Minibinder design against an Akkermansia glycoside hydrolase family 95-like protein

The target was a glycoside hydrolase family 95-like protein from Akkermansia, possibly a single domain of it. Its site consisted mostly of β-strands, offering backbone hydrogen bonds alongside hydrophobic and basic side chains.

Target sequence: MQDGFQVILLAPALADGWKKGSATGLRTRGGLKVDLSWQNGRVQATATATRPGKFRFMHQGRKKDLSMNKGETARLDFPPLSH

Starting minibinder, 94 residues: SEDDYLELIMIGEDEDGTLFVLYHYVYDDDDTSVYWATYKDGDTIYVIIDIYYDGKKYRVNLKLTPLDDPNKYKLVDIDDPDNVAYLEFERDDD

Folding the sequences together gives this model.
Amino acid sequence: MQDGFQVILLAPALADGWKKGSATGLRTRGGLKVDLSWQNGRVQATATATRPGKFRFMHQGRKKDLSMNKGETARLDFPPLSH
Amino acid sequence: SEDDYLELIMIGEDEDGTLFVLYHYVYDDDDTSVYWATYKDGDTIYVIIDIYYDGKKYRVNLKLTPLDDPNKYKLVDIDDPDNVAYLEFERDDD
Repeated sequence: MQDGFQVILLAPALADGWKKGSATGLRTRGGLKVDLSWQNGRVQATATATRPGKFRFMHQGRKKDLSMNKGETARLDFPPLSH
Repeated sequence: SEDDYLELIMIGEDEDGTLFVLYHYVYDDDDTSVYWATYKDGDTIYVIIDIYYDGKKYRVNLKLTPLDDPNKYKLVDIDDPDNVAYLEFERDDD
């Protein structure tokens, strides 16, 4: 069976008055548990695979592709775009 | 094609200052269109997301309920109630 990438677009609120925040307990249907935080244009996430899979994490056109085993945890860090 | 998963996690604020969250999946395909609207019932925010793909329409219904802290919300996917998340925001200008 051919497995697709699960693409996770991380686009937290960047509107005025929402300079910092977090979301915990997000679950994707492809078997990730995601905790997400943002501050001043920086986005950070912790993703834990509940089953093996291929995952593409994206923020502002930047991407990180990971193949993850069950129980594996990955840290994603997207610093602010500087210019 | 056979690699067509897309899960979107987007958190934002509409023109009226109303919090919205887009949390859905689609096949990763050029034919997908996503539209949303929010409405409030008291302090509860409902987000309705319509996804059009391959001539079909899918609807995601989300509910944001404030917690005891005005900066904290519980997010529930009404159609998948095991999918519960918690949001915390800071609204200061400094």

Initially, binder strand 1 paired with the target from Val7 to Ala13, and strand 8 from Lys20 to Thr24. All structures and outcomes were computed, and none was tested experimentally. Each step made substitutions in the working design, the best binder up to that point.

1. Glu2Asp, Phe89Trp and Arg91Ser were tried together. Glu2 had grazed target Gln2, Phe89 had rested against target Trp18 and Trp38, and Arg91 against Trp18. The variant scored below the starting design and was dropped. Trp89 reached only Trp18 and Ser91 left it, so poorer coverage of the target tryptophans was a likely cause.

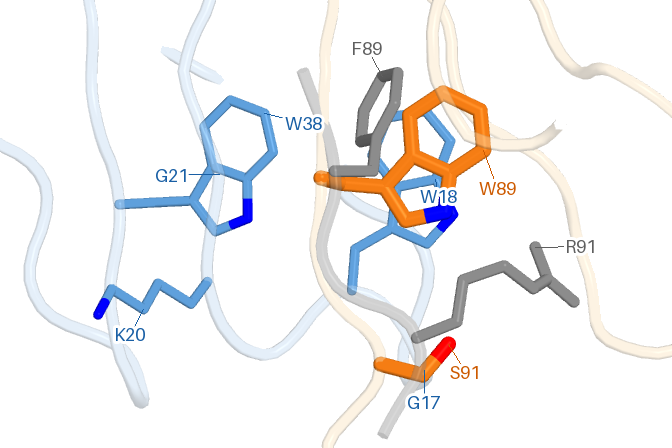
Phe89Trp and Arg91Ser near target Trp18 and Trp38, with old side chains gray, new ones orange and target residues blue. These views use one predicted model apiece and draw its polar contacts as dashes; the description keeps to bonds found in a majority of the models.

2. Leu8Glu changed a residue lying against target Leu9, and Tyr53Leu one with no lasting target contact. The pair was predicted to stabilize the complex and was carried forward. Glu8 still met Leu9 and Leu53 stayed off the interface, so the contacts did not explain the gain.

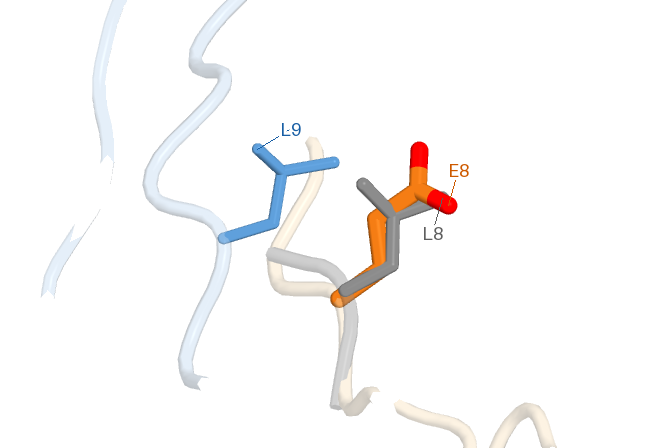
Leu8Glu beside target Leu9.

3. Leu6Ile and Ala85Glu replaced a leucine touching target Val7 and an alanine touching target Gly25 and Leu26. The result scored far below the working design and was discarded. No reliable binding arrangement emerged. A large, charged side chain may have fitted badly in the alanine's space, although its effect was not isolated.

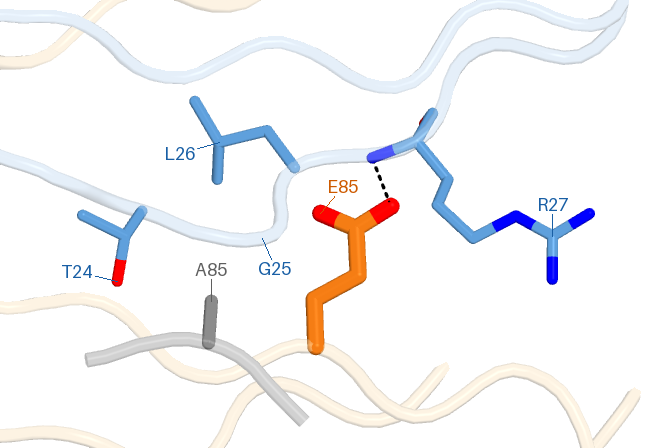
Ala85Glu near target Gly25 and Leu26.

4. Glu8Leu, Glu13Lys and Ala85Val followed. Glu8 had touched target Leu9, Glu13 had packed against and hydrogen-bonded to target Trp18, and Ala85 had met target Gly25 and Leu26. The set was predicted to destabilize the complex greatly and was rejected. Again the binder could not be placed with confidence. Crowding at position 85 would fit both this step and the previous one, but the other substitutions could also have been responsible.

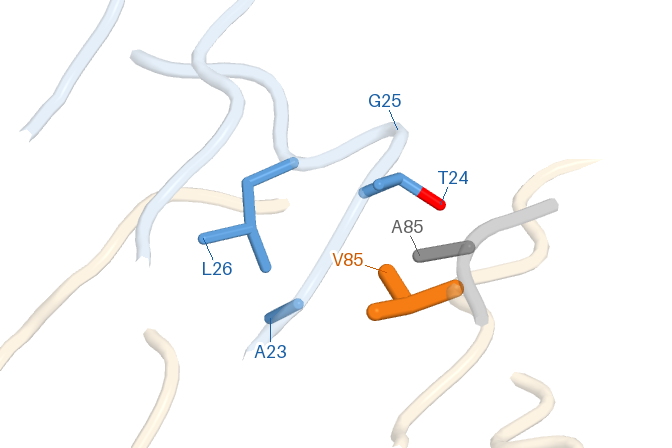
Ala85Val near target Gly25 and Leu26.

5. Glu2Pro altered a loop residue without a steady partner, while Glu13Gln neutralized the glutamate bonded to target Trp18. This variant scored above the working design and replaced it. Pro2 stayed free, and Gln13 kept the packing without the hydrogen bond. Binder His24 gained a backbone hydrogen bond to target Arg29 and Phe89 regained target Trp38, perhaps outweighing losses elsewhere.

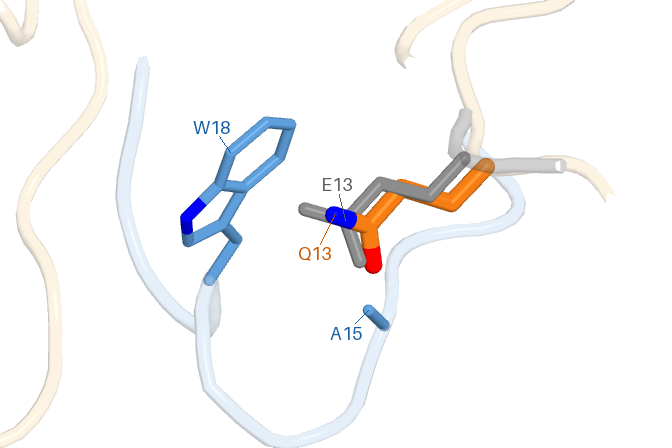
Glu13Gln beside target Ala15 and Trp18.

6. Leu19Gln, Glu90Lys and Arg91Ala were combined. Leu19 and Arg91 had leaned on target Trp18, and Glu90 had formed a salt bridge with target Lys20. Scoring far below the working design, the combination was abandoned. Gln19 and Ala91 lost steady contact, and Lys90 kept its backbone pairing but not the bridge. Uncovering Trp18 and bringing like charges together probably both hurt.

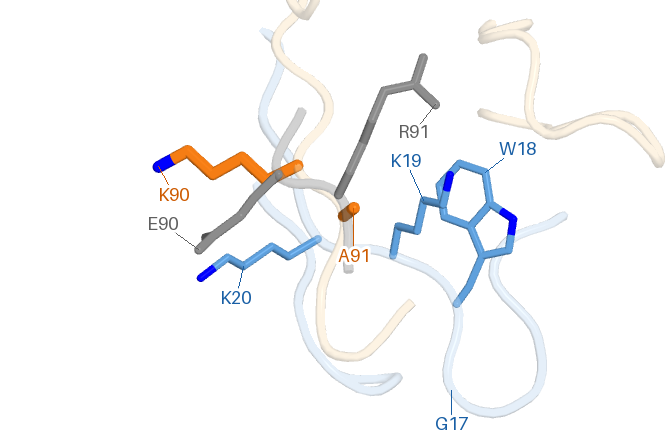
Glu90Lys and Arg91Ala near target Trp18 and Lys20.

7. Tyr5Asp and Met10Glu put acids in place of side chains touching target Met1 and Ala11, respectively. They were predicted to destabilize the complex severely and were not kept. Asp5 held its backbone bond to target Val7 but left Met1, Glu10 only skimmed Ala11, and binder Ile11 lost its backbone bond to Ala11. Removing nonpolar packing may have loosened the strand pairing.

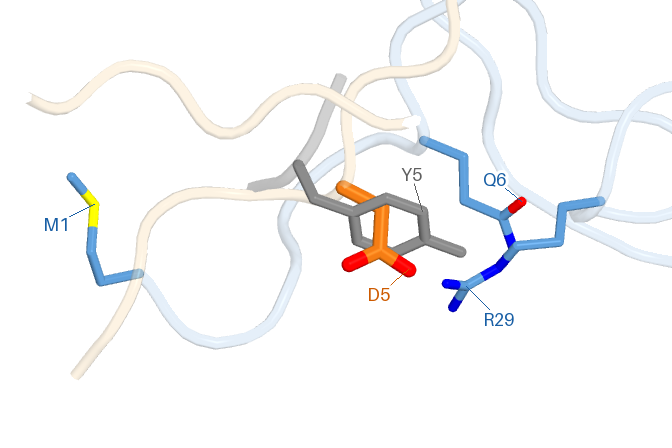
Tyr5Asp with target Met1, Gln6 and Arg29.

8. Asp3Tyr, Tyr23Gln and Glu90Tyr came next. Asp3 had brushed target Met1, Tyr23 had covered target Leu26 and Arg27, and Glu90 had bridged to target Lys20. The variant scored below the working design, which stood. Tyr3 grazed target Phe5, Gln23 traded packing for a hydrogen bond to the Arg27 backbone, and Tyr90 extended the backbone pairing but lacked the salt bridge. The new bonds apparently did not repay those losses.

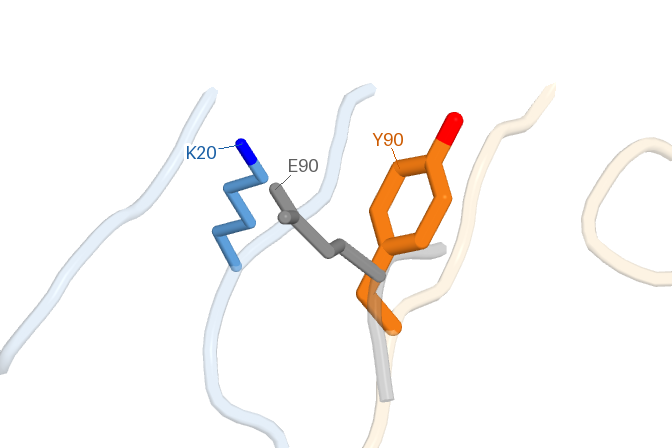
Glu90Tyr beside target Lys20.

9. Asp4Tyr changed a residue in faint contact with target Gly4 and Phe5, and Ile78Leu one with no steady contact. Together they were predicted to destabilize the complex and were set aside. Tyr4 settled against target Met1 and Gln2, but binder Ile11, Tyr23 and His24 lost contacts with target Ala11, Arg27 and Arg29, respectively, which may have mattered more.

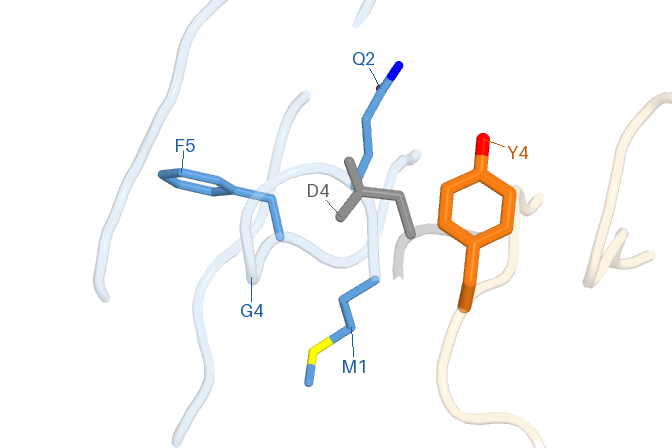
Asp4Tyr near target Met1, Gln2, Gly4 and Phe5.

10. Tyr23Phe removed the hydroxyl from a ring lying on target Leu26 and Arg27, and Glu88Tyr changed a residue backbone-paired with target Ser22. The pair scored far below the working design and was dropped. Tyr88 stayed paired, but Phe23 retained only Leu26, and binder His24 lost its bond to target Arg29. The hydroxyl might have helped position this loop, though Tyr88 could not be ruled out.

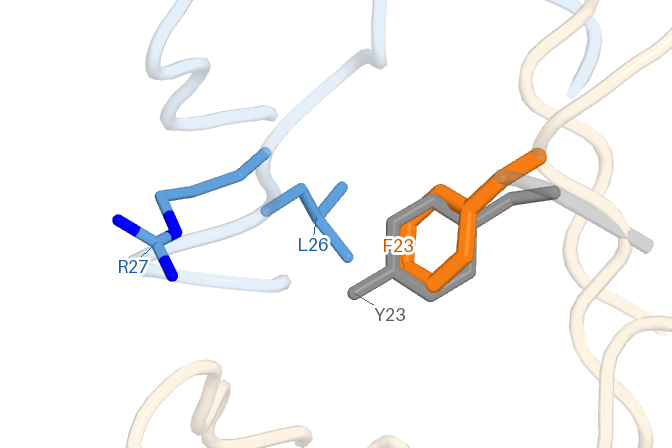
Tyr23Phe beside target Leu26 and Arg27.

11. Asp3Glu and Leu87Ile altered residues that had grazed target Met1 and rested on target Ala23, respectively. A large destabilization of the complex was predicted, and neither was retained. Glu3 brushed target Phe5 and Ile87 still met Ala23, yet binder Ile9, Met10 and Ile11 all lost their hold on target Ala11. Isoleucine's branching near the backbone possibly disturbed the fit indirectly.

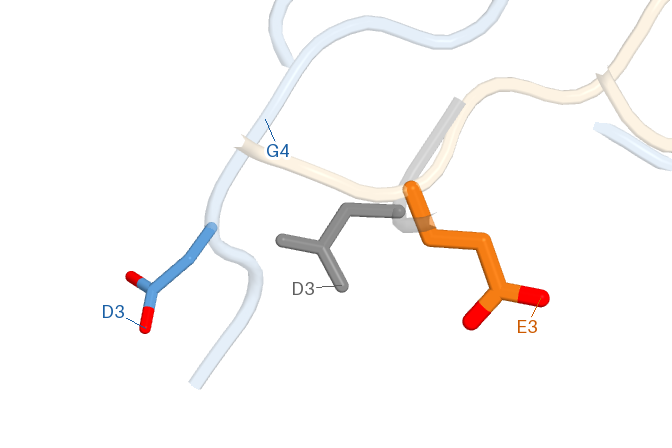
Binder Asp3Glu near target Asp3 and Gly4.

12. Asp4Glu, Tyr5Asp and Glu90Asp were introduced together. Asp4 had skimmed target Gly4 and Phe5, Tyr5 had lain against target Met1, and Glu90 had bridged to target Lys20. The set scored below the working design and was discarded. Glu4 remained marginal and Asp90 preserved the bridge, so suspicion fell on the lost Met1 packing and binder His24's lost bond to target Arg29.

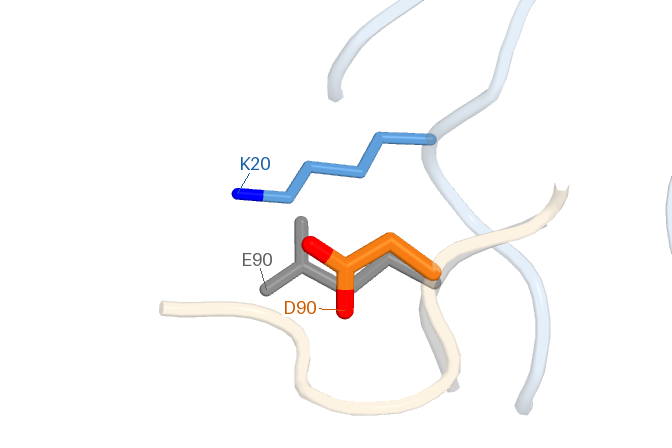
Glu90Asp beside target Lys20.

13. Leu6Phe, Gln13Met and Asp92Tyr replaced residues touching target Val7, Trp18 and Gly17, respectively. They were predicted to stabilize the complex, and all entered the working design. Phe6 added target Leu9, Met13 kept Trp18 while backbone-pairing with target Ala13 and Ala15, and Tyr92 spread over target Gly17, Trp18 and Lys19. Binder Asn71 also reached Trp18, and Glu90's bridge moved to Lys19. Broader nonpolar packing was a plausible reason, though no single substitution could be credited.

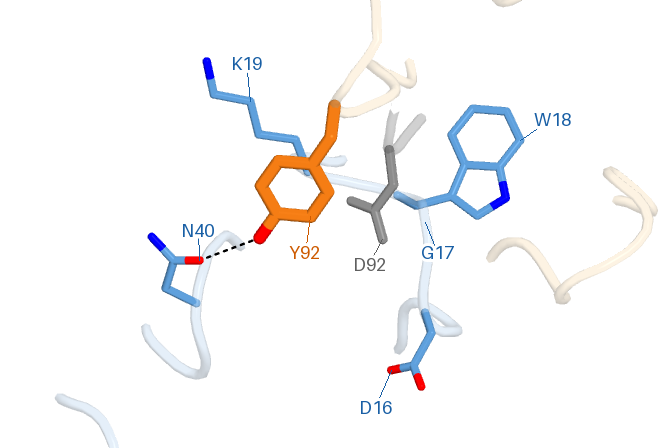
Asp92Tyr near target Gly17, Trp18 and Lys19.

14. Phe6Asp, Asn71Val and Glu88Asp followed. Phe6 had covered target Val7 and Leu9, Asn71 had touched target Trp18, and Glu88 had paired with target Ser22. The variant scored about level with the working design, which was retained. Val71 and Asp88 preserved their contacts. Asp6 left Leu9 but hydrogen-bonded to the backbone of target Met1 and Val7, perhaps in compensation.

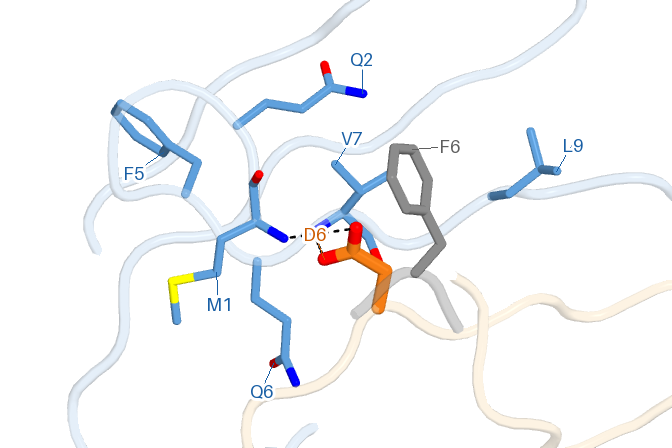
Phe6Asp near target Met1, Val7 and Leu9.

15. Phe89Leu, Glu90Trp and Tyr92Glu were combined. Phe89 had sat among target Leu14, Trp18, Gly21 and Trp38, Glu90 had bridged to target Lys19, and Tyr92 had covered target Gly17 through Lys19. The result scored far below the working design and was rejected. Leu89 touched only the tryptophans, Trp90 lacked the bridge, and Glu92 kept just its backbone bond. Thinner packing and the missing charge pair probably contributed.

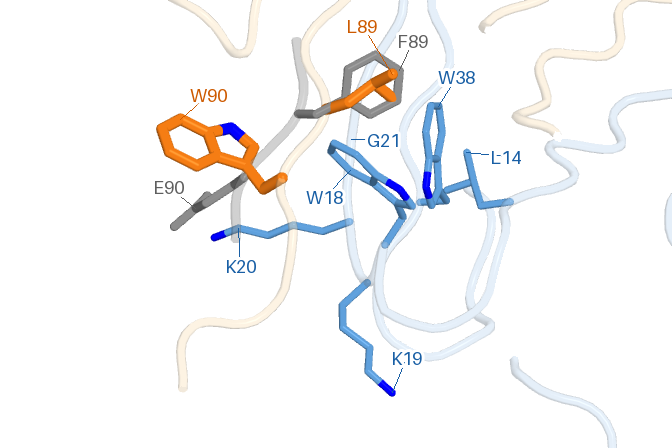
Phe89Leu and Glu90Trp with target Leu14, Trp18, Lys19, Lys20 and Trp38.

16. Glu90Leu and Arg91Pro replaced the glutamate backbone-paired with target Lys19 and Lys20 and the arginine resting on target Trp18. These were predicted to destabilize the complex sharply and were not adopted. Leu90 held only Lys20, Pro91 merely grazed Lys19, and the binder shifted, losing backbone bonds along strand 1. Proline suits β-strands poorly and may have compounded the loss of the salt bridge.

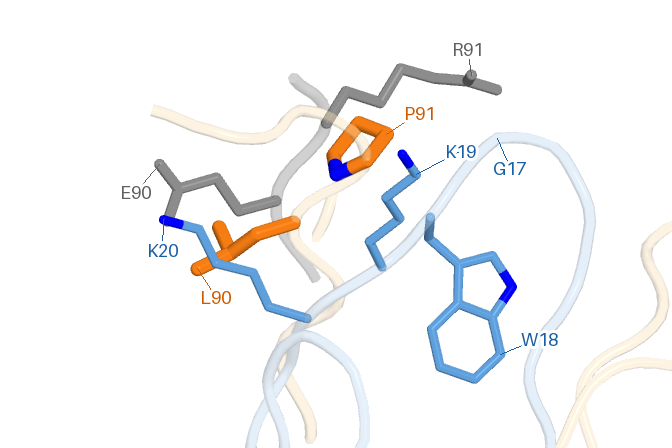
Glu90Leu and Arg91Pro near target Trp18, Lys19 and Lys20.

The best design came from step 13 and carried Glu2Pro, Leu6Phe, Leu8Glu, Glu13Met, Tyr53Leu and Asp92Tyr. It scored far above the start, and its interface was predicted with confidence.

Final sequence: SPDDYFEEIMIGMDEDGTLFVLYHYVYDDDDTSVYWATYKDGDTIYVIIDIYLDGKKYRVNLKLTPLDDPNKYKLVDIDDPDNVAYLEFERYDD

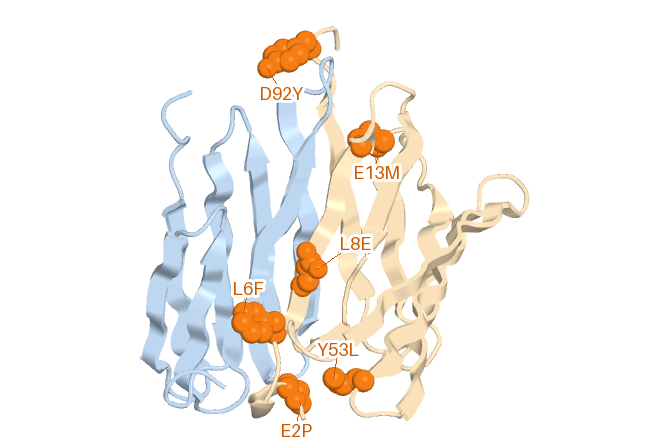
The final complex, with the target pale blue, the binder pale orange and side chains that differ from the start as orange spheres.

The predictions favored a binder that paired backbones with the target through positions 7, 9, 11 and 13 on one side and 86, 88, 90 and 92 on the other. Hydrophobic Ile9 and Ile11 covered target Leu26, while Met13, Phe89, Arg91 and Tyr92 supplied long or aromatic side chains around target Trp18. The favored designs also kept a small alanine at 85, leucine at 87, methionine at 10, tyrosines at 5 and 23, and glutamate at 90 near the target lysines. Positions 6 and 8 appeared more tolerant, even of acids.

Because substitutions always came in groups, what to avoid remained an inference. The predictions disfavored designs that enlarged position 85, removed the acid at 90, placed acids at 5 or 10, put proline in strand 8, or stripped packing from target Trp18.